How can a small helical protein hold on to a surface where aromatic rings and short aliphatic side chains lie among charges of both signs? It has to cover the nonpolar groups without leaving charged ones stranded away from water. That is the problem posed by this site on single-stranded DNA-binding protein.

The target sequence: MSVNKVILLGHVGKDTDVKCFDNGSSVASFSLATTEKGYTAQNGTQIPDRTEWHNIVCWKGLSKVAEQFVKKGTQIYIEGKIRTRSYDDQNGVKRYVVEVYADKLELLGKRDSDNQQSNQPPAYNAPSSDDMPADDLLF

The starting design, a minibinder of 67 residues: SSEDDRELERLFERLDRAWDEWQEAEAGRGNGVTEEEIRAAERRFERAWDQFTEKFREVIEKERRAS

A model of the two together, with the target as the first chain:
């Protein structure tokens, strides 16, 4: 017996795509970002955040949850299986796609994370990126 | 298009059946279902998955370009 298990906790990117079928079932697909936090090394070096994007596919009951509740910026927990497939693009070049087939999805709330408190860089000259997705999801 | 939607529905139904067959085979592990039978059911699901997700992506991309 082998194990194929992926566990992800992250934030939804744009564009949840949904198709509904005549028998009432549906499938949903969205992107999920996971970020490894950066840190300052002992020698003072700044190690940046690193973000990985994952293609999530949900079907059956999970697709209905995704359609209703999964929007850009939503924090979610995903369990599933990873699958790599290939296809030939329009120029005959083989491309690879990695997809996660979700079998568990759990909504973790509307705000990003505890550390997104955005102390707002008050010595603030950071890009003003917090004006986009999350400001309407406070308590 | 409606033709693409019908094709996608056919592929989805195959995927759904292949999933159910695979889960049933897994549940029979140790009760008369061999490892080879379980693996065969898994491979059928994997093929159905590949066919479905490739078409699904194609359809979604067409719809985005048309809008």
């Amino acid at each position: 017996m082998s194990v194929n298990k992926v566990i992800l906790l992250g934030h939804v990117g744009k564009d949840t795509d949904v198709k509904c079928f005549d028998n009432g079932s549906s499938v949903a697909s969205f992107s999920l970002a996971t970020t490894e936090k950066g840190y300052t090394a002992q020698n003072g070096t700044q190690i940046p955040d690193r973000t990985e994007w994952h293609n999530i596919v949900c079907w059956k009951g999970l697709s209905k949850v995704a359609e209703q509740f999964v929007k850009k910026g939503t924090q979610i927990y995903i369990e599933g299986k990873i699958r790599t497939r290939s296809y030939d693009d329009q120029n005959g070049v083989k491309r690879y796609v990695v997809e996660v087939y979700a079998d568990k999805l759990e909504l973790l709330g509307k705000r990003d994370s505890d550390n997104q408190q955005s102390n707002q860089p008050p010595a603030y000259n950071a890009p003003s990126s917090d004006d986009m997705p999350a400001d309407d999801l406070l308590f | 298009s409606s033709e693409d939607d019908r094709e996608l529905e056919r592929l989805f139904e195959r995927l759904d059946r292949a999933w159910d067959e695979w889960q049933e085979a897994e549940a029979g592990r140790g009760n008369g279902v061999t490892e080879e039978e379980i693996r065969a059911a898994e491979r059928r699901f994997e093929r159905a998955w590949d066919q479905f997700t490739e078409k699904f992506r194609e359809v979604i991309e067409k719809e985005r370009r048309a809008s």

The target's strands present Phe21, Val27, Val57 and Tyr101 alongside Asp17, Lys19, Arg83 and Arg85, and a loop adds Trp59 and Lys60. The binder lays two helices across them. Each variant is made from the best design so far, the incumbent, and judged against it. All structures are predicted and all effects come from comparing them, with nothing measured.

Problem. What happens when the binder takes E13L in helix 1, with W49M and R57K in helix 2?

Solution. Predicted affinity increases greatly, and all three edits are carried forward. Binder Trp49 lies against target Val57, Arg83 and Tyr101, whereas the slimmer, flexible methionine settles against Trp59 and Tyr101. Binder Arg57 pairs with target Glu99 but sits near the positive Arg85; lysine instead hydrogen-bonds to target Ser29. Position 13 only grazes target Asn23 either way. Elsewhere, binder Phe12 reaches target Val27 and binder Trp19 reaches target Lys60, while binder Thr53 loses its hydrogen bonding to Arg85. Better fit and less repulsion are plausible causes, but no single edit can be credited.

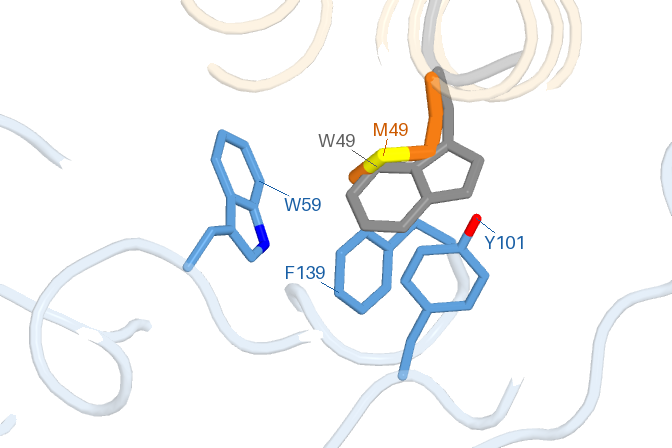
W49M with target Trp59, Tyr101 and Phe139, the old binder laid onto the new pose, showing the old side chain in gray, the new in orange and target residues in blue. These views use one predicted model apiece and draw its polar contacts as dashes; the description keeps to bonds found in a majority of the models.

Problem. What does Q23D, which adds a negative charge to helix 1, do by itself?

Solution. Predicted affinity decreases sharply, and the binder can no longer be placed with confidence. Binder Gln23 has no steady partner, so no lost contact explains this. The new carboxylate might repel the target's acidic tail, but that is conjecture.

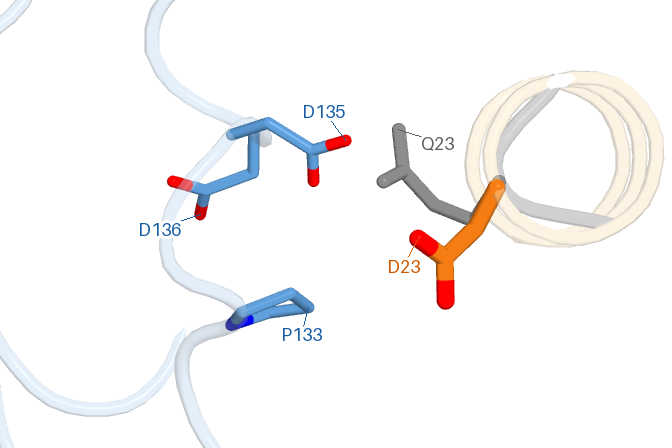
Q23D laid onto the incumbent's pose, with target Pro133, Asp135 and Asp136.

Problem. And D5N, which removes a negative charge near the start of helix 1?

Solution. There is a large decrease in predicted affinity, with no reliable pose. Binder Asp5 only brushes target Lys19. A neutral amide would give up longer-range attraction to that lysine, though so slight a contact hardly accounts for the size of the effect.

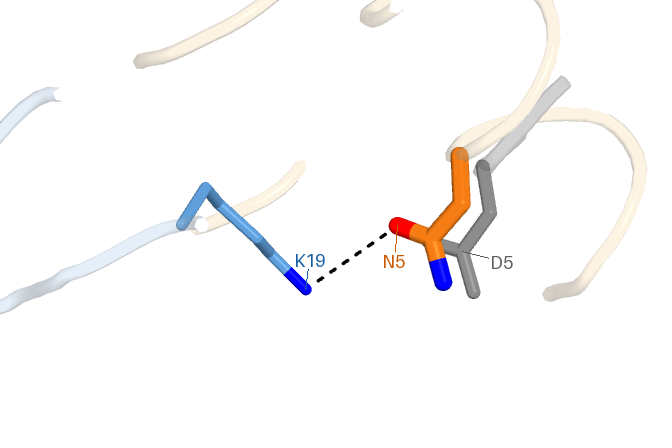
D5N beside target Lys19.

Problem. Suppose each helix receives a valine, through R17V and I60V. What follows?

Solution. Predicted affinity increases, and this variant becomes the incumbent. Binder position 17 has no lasting target contact before or after. Binder Val60, one carbon smaller than isoleucine, rests against the same target residues, Asp17 and Lys19. The contacts therefore leave the gain unexplained, and either edit could be responsible.

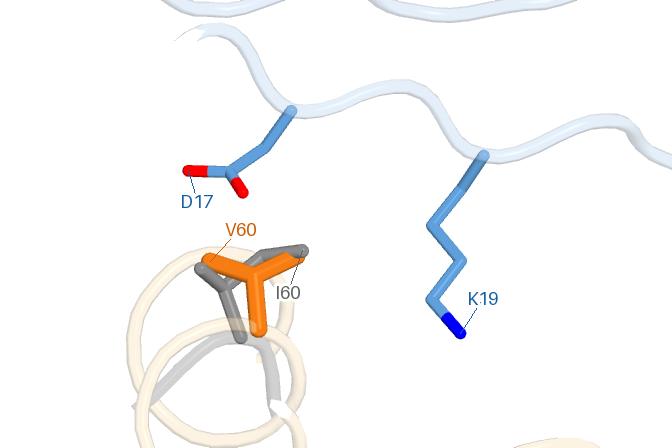
I60V with target Asp17 and Lys19.

Problem. How do W19M and Q23D in helix 1 fare together with D50N in helix 2?

Solution. Predicted affinity decreases steeply, and the pose becomes uncertain. In the incumbent, Trp19 lies against target Trp59 and Lys60, and binder Asp50 forms a salt bridge with target Arg83. Losing the ring or the charge could hurt, but Q23D is already damaging alone, so the blame cannot be divided.

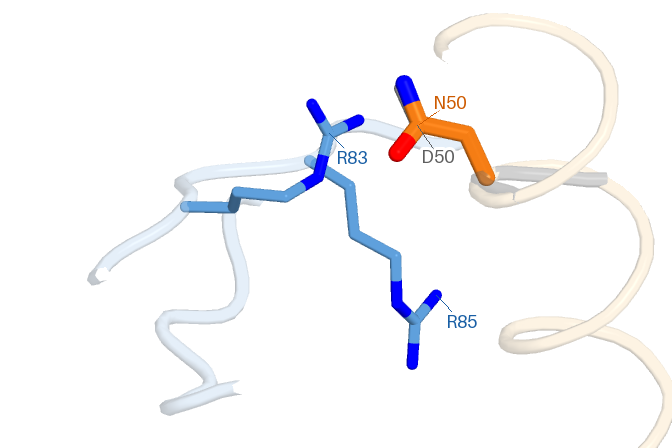
D50N laid onto the incumbent's pose, with target Arg83 and Arg85.

Problem. What if D5N is paired with F45W, a larger ring in helix 2?

Solution. The pair greatly decreases predicted affinity and leaves no trustworthy placement. Binder Phe45 sits against target Trp59, where a bulkier indole might fit poorly. Yet D5N, near target Lys19, causes a large loss alone in the previous incumbent, so we learn little about the tryptophan.

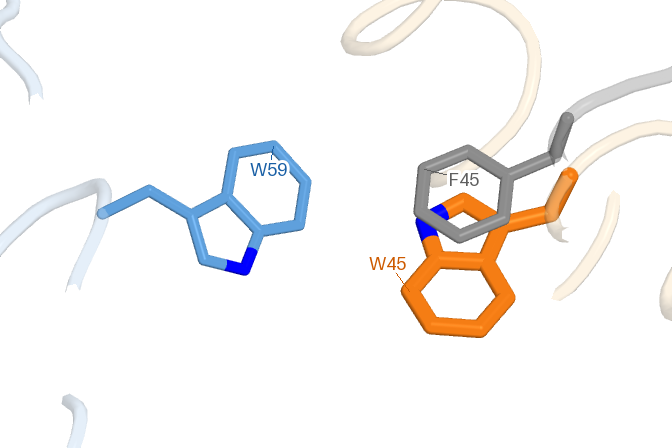
F45W beside target Trp59.

Problem. Now F45W comes with Q23D instead. Which way does the prediction move?

Solution. Again predicted affinity decreases by a wide margin, without a dependable pose. The contact between binder Phe45 and target Trp59 may be disturbed, but here too the companion edit could account for the whole result.

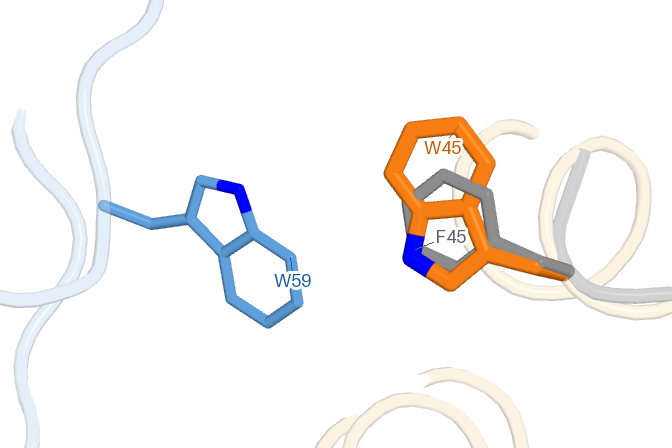
F45W laid onto the incumbent's pose, with target Trp59.

Problem. Consider L8Y and L15V in helix 1, with F56T in helix 2. What is their effect?

Solution. Predicted affinity decreases heavily, and no clear binding arrangement emerges. In the incumbent, Leu8 covers target Lys19 and Phe21, binder Leu15 meets target Trp59, and binder Phe56 spans target Asp17, Lys19, Val27 and Ser29. Threonine and valine are shorter than the residues they replace and less suited to a helix, while tyrosine needs more room, so the edits probably disrupt this nonpolar face.

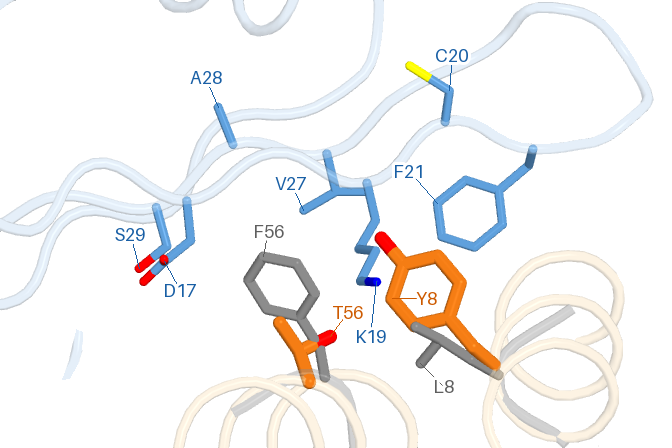
F56T and L8Y laid onto the incumbent's pose, with target residues including Asp17, Lys19, Phe21, Val27 and Ser29.

Problem. How does D50N in helix 2 behave on its own?

Solution. It decreases predicted affinity greatly, leaving the pose unresolved. Binder Asp50 makes a salt bridge with target Arg83 and lies against target Arg85. Asparagine has nearly the same shape but no charge, which suggests that these arginines favor a negative partner.

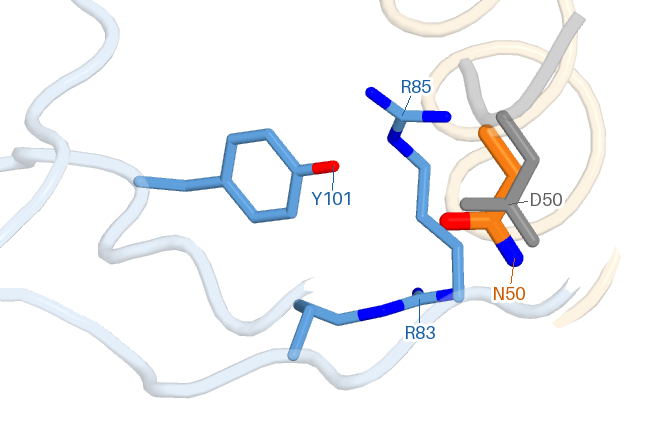
D50N with target Arg83, Arg85 and Tyr101.

Problem. What comes of E54R, V59Y and R64K, all in the later part of helix 2?

Solution. A large decrease in predicted affinity results, with the binder's position in doubt. Before the edits, binder Glu54 leans on target Tyr87, binder Val59 skims target Lys19, and binder Arg64 pairs with target Asp17. Reversing a charge near the target's arginines could be costly, as could added bulk or a changed salt bridge; this variant cannot tell them apart.

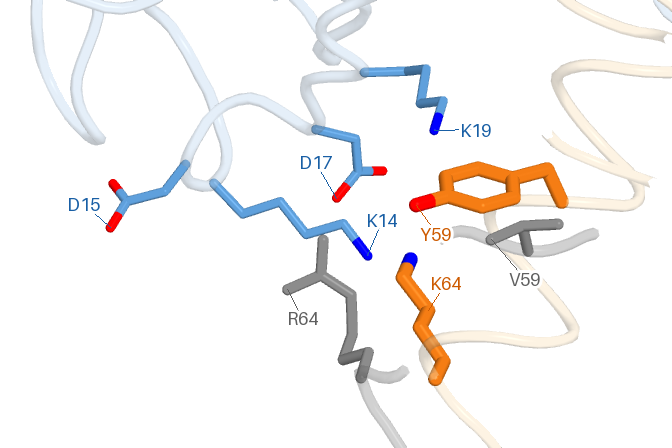
R64K and V59Y with target Lys14, Asp15, Asp17 and Lys19.

Problem. Take the combination L8E, L15F and F56V. Where does it lead?

Solution. Predicted affinity decreases severely, and no placement is convincing. Glutamate puts a charge where binder Leu8 covers target Lys19 and Phe21, phenylalanine enlarges binder Leu15 beside target Trp59, and valine removes the broad ring of binder Phe56. Any attraction to the lysine is presumably outweighed by a poorer nonpolar fit, though each edit's share is unknown.

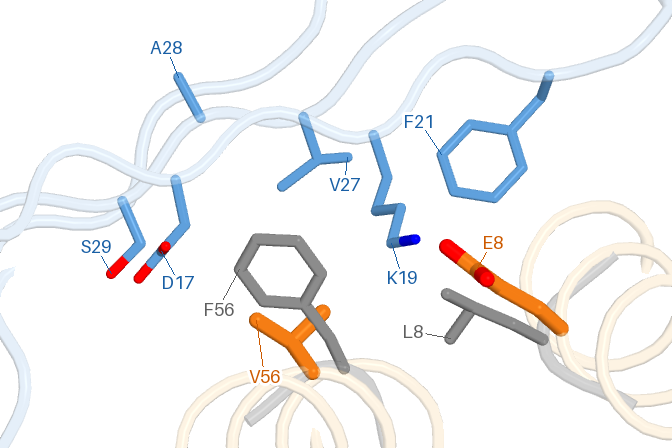
F56V and L8E laid onto the incumbent's pose, with target residues including Asp17, Lys19, Phe21, Val27 and Ser29.

Problem. What about T53M, which exchanges a short polar side chain in helix 2 for a longer nonpolar one?

Solution. Predicted affinity increases, and the edit joins the incumbent. Binder Thr53 rests on target Arg85 and hydrogen-bonds to target Tyr101. Methionine gives up that bond but lies against both residues and also reaches target Val57. The extra nonpolar coverage appears to be worth more than the hydrogen bond, even though binder Glu46 also loses its salt bridge with target Arg83.

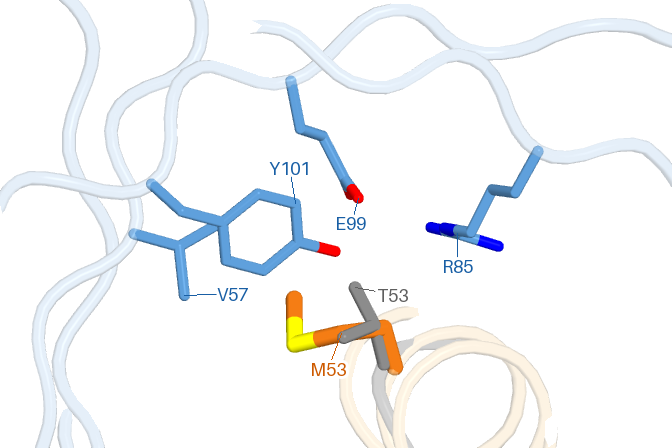
T53M with target Val57, Arg85, Glu99 and Tyr101.

Problem. Back in helix 1, what does W19V do?

Solution. Predicted affinity decreases sharply. Binder Trp19 covers target Trp59 and Lys60, whereas valine meets Phe139 at the target's far end instead. Binder Phe45 also leaves Trp59 and binder Phe12 leaves target Val27, although binder Phe52 gains contact with Trp59. A small branched side chain seems unable to stand in for the indole on this loop.

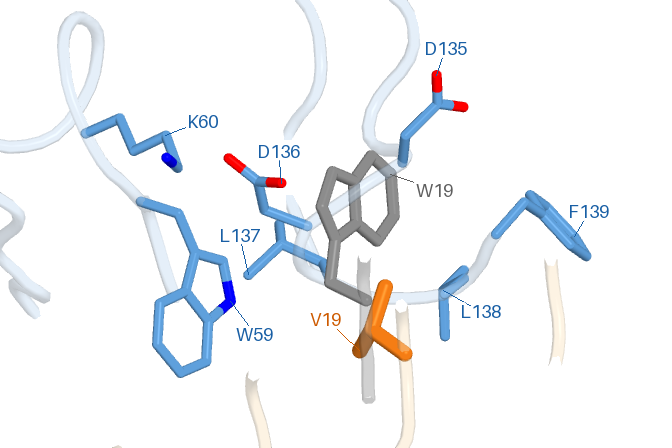
W19V with target Trp59, Lys60 and the tail from Asp135 to Phe139.

Problem. Suppose L8I in helix 1 accompanies D50R in helix 2. What should we expect?

Solution. The decrease in predicted affinity is large. Binder Ile8 keeps leucine's contact with target Phe21 but not with Lys19. Binder Arg50 still lies against target Arg85, but the salt bridge to Arg83 is gone. A positive charge beside these arginines is a likely cost, consistent with D50N, though the isoleucine may contribute.

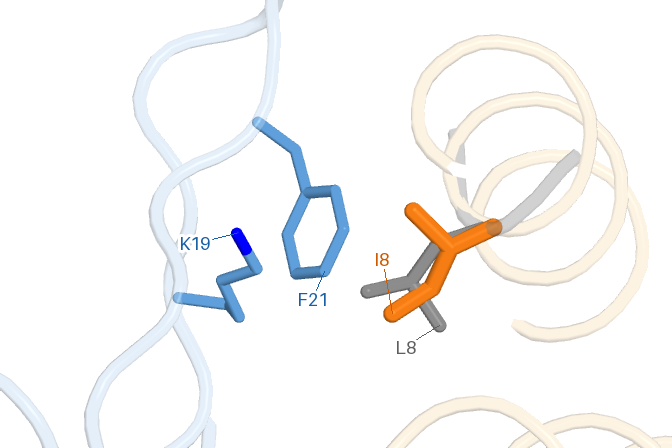
L8I with target Lys19 and Phe21.

Problem. How do W19M and D50N fare as a pair?

Solution. Together they decrease predicted affinity steeply. Binder position 19 trades target Trp59 and Lys60 for Pro133 and Leu138 in the target's tail. Binder Asn50 cannot keep the salt bridge with target Arg83 and only grazes Arg85. Binder Asp16 also loses its links to target Asn23 and Lys60, so both helices probably have a poorer hold.

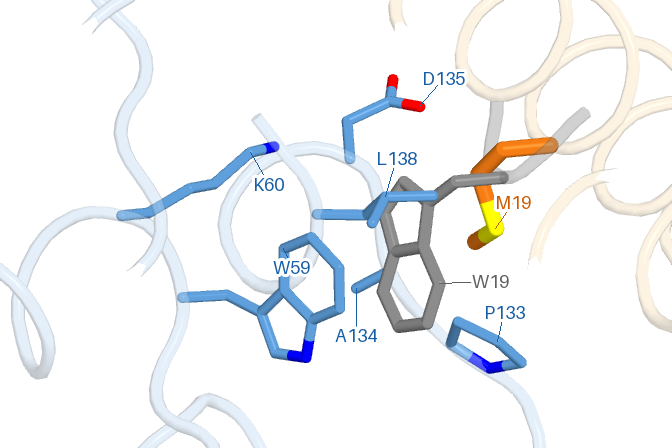
W19M with target residues including Trp59, Lys60, Pro133 and Leu138.

Problem. And W19M alone?

Solution. Predicted affinity decreases, though less than with the pair. Binder Met19 finds no lasting partner in place of target Trp59 and Lys60, and binder Asp16 again parts from target Asn23 and Lys60. Salt bridges gained by binder Asp5 and Glu46 do not make up the difference. The flat indole may both cover the loop and keep its neighbors aligned, and the milder loss fits a separate cost for D50N.

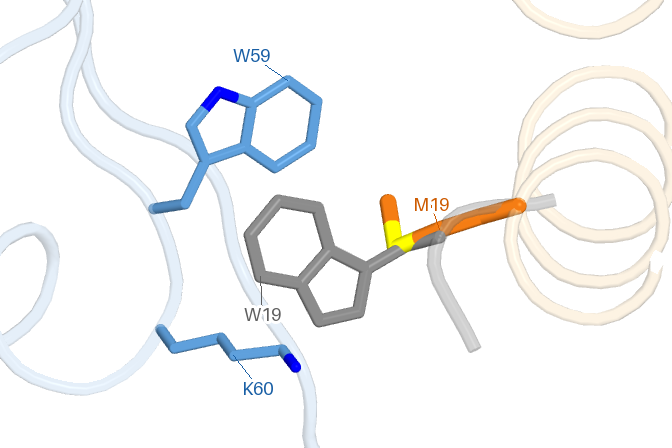
W19M with target Trp59 and Lys60.

Problem. What results from W22L in helix 1, with F45W and E46V in helix 2?

Solution. Predicted affinity decreases by a wide margin. Binder position 22 has no steady partner either way. Binder position 45 moves from target Trp59 to Arg83, while binder Val46 only brushes Arg83, giving up the backbone hydrogen bond seen with glutamate. Binder Trp19 also comes away from target Trp59 and Lys60. That rearrangement may explain the loss, but it cannot be pinned on one edit.

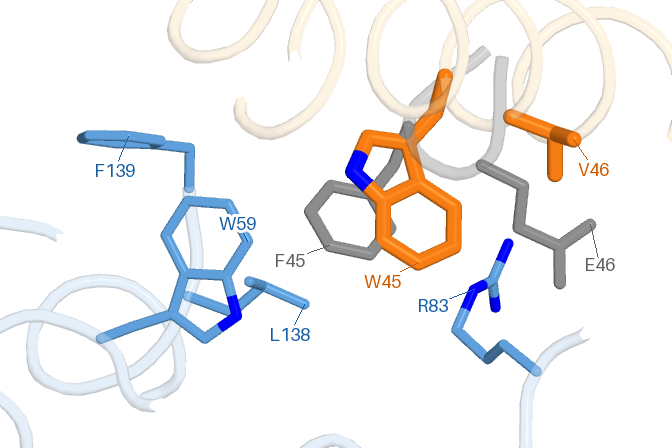
F45W and E46V with target Trp59, Arg83, Leu138 and Phe139.

Problem. What if L8A is combined with D50N?

Solution. Predicted affinity decreases greatly, and the binder shifts on the target. Binder Ala8 still meets target Phe21 but no longer Lys19, and binder Asn50 lacks the salt bridge to target Arg83 and merely skims Arg85. New contacts with the target's tail do not compensate. The missing charge could be enough, so alanine's own cost remains open.

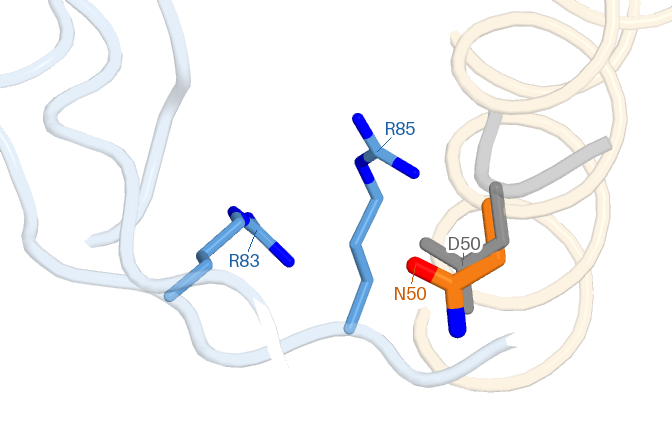
D50N with target Arg83 and Arg85.

The best design overall carries E13L, R17V, W49M, T53M, R57K and I60V. Its modelled interface is confident, and its predicted affinity is far above that of the start.

Its sequence: SSEDDRELERLFLRLDVAWDEWQEAEAGRGNGVTEEEIRAAERRFERAMDQFMEKFKEVVEKERRAS

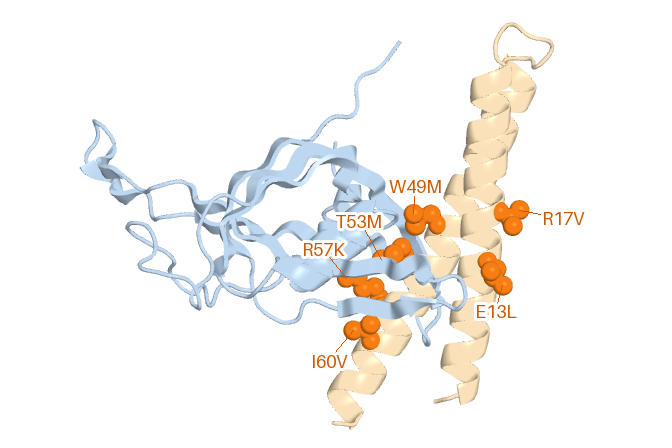
The whole final complex, with the target pale blue, the binder pale orange and the side chains that differ from the start as orange spheres.

What, then, does this target want from a binder? The predictions favor a continuous nonpolar face: binder Leu8, Phe12, Phe52 and Phe56 over the patch around target Phe21 and Val27, and binder Leu15, Trp19 and Phe45 around target Trp59. Single edits support a large aromatic ring at binder position 19 and a long nonpolar side chain at 53, which joins Met49 against target Tyr101.

They also favor matched charges, most clearly binder Asp50 against target Arg83. Binder Asp16, Glu63 and Arg64 pair with target Lys60, Lys19 and Asp17 respectively, though none is tested alone. They argue against shrinking binder Trp19, neutralizing Asp5 or Asp50, and placing aspartate at 23. Replacing Leu8, shrinking Phe56, enlarging Phe45 and making position 50 positive look unfavorable too, but that evidence comes only from combined edits.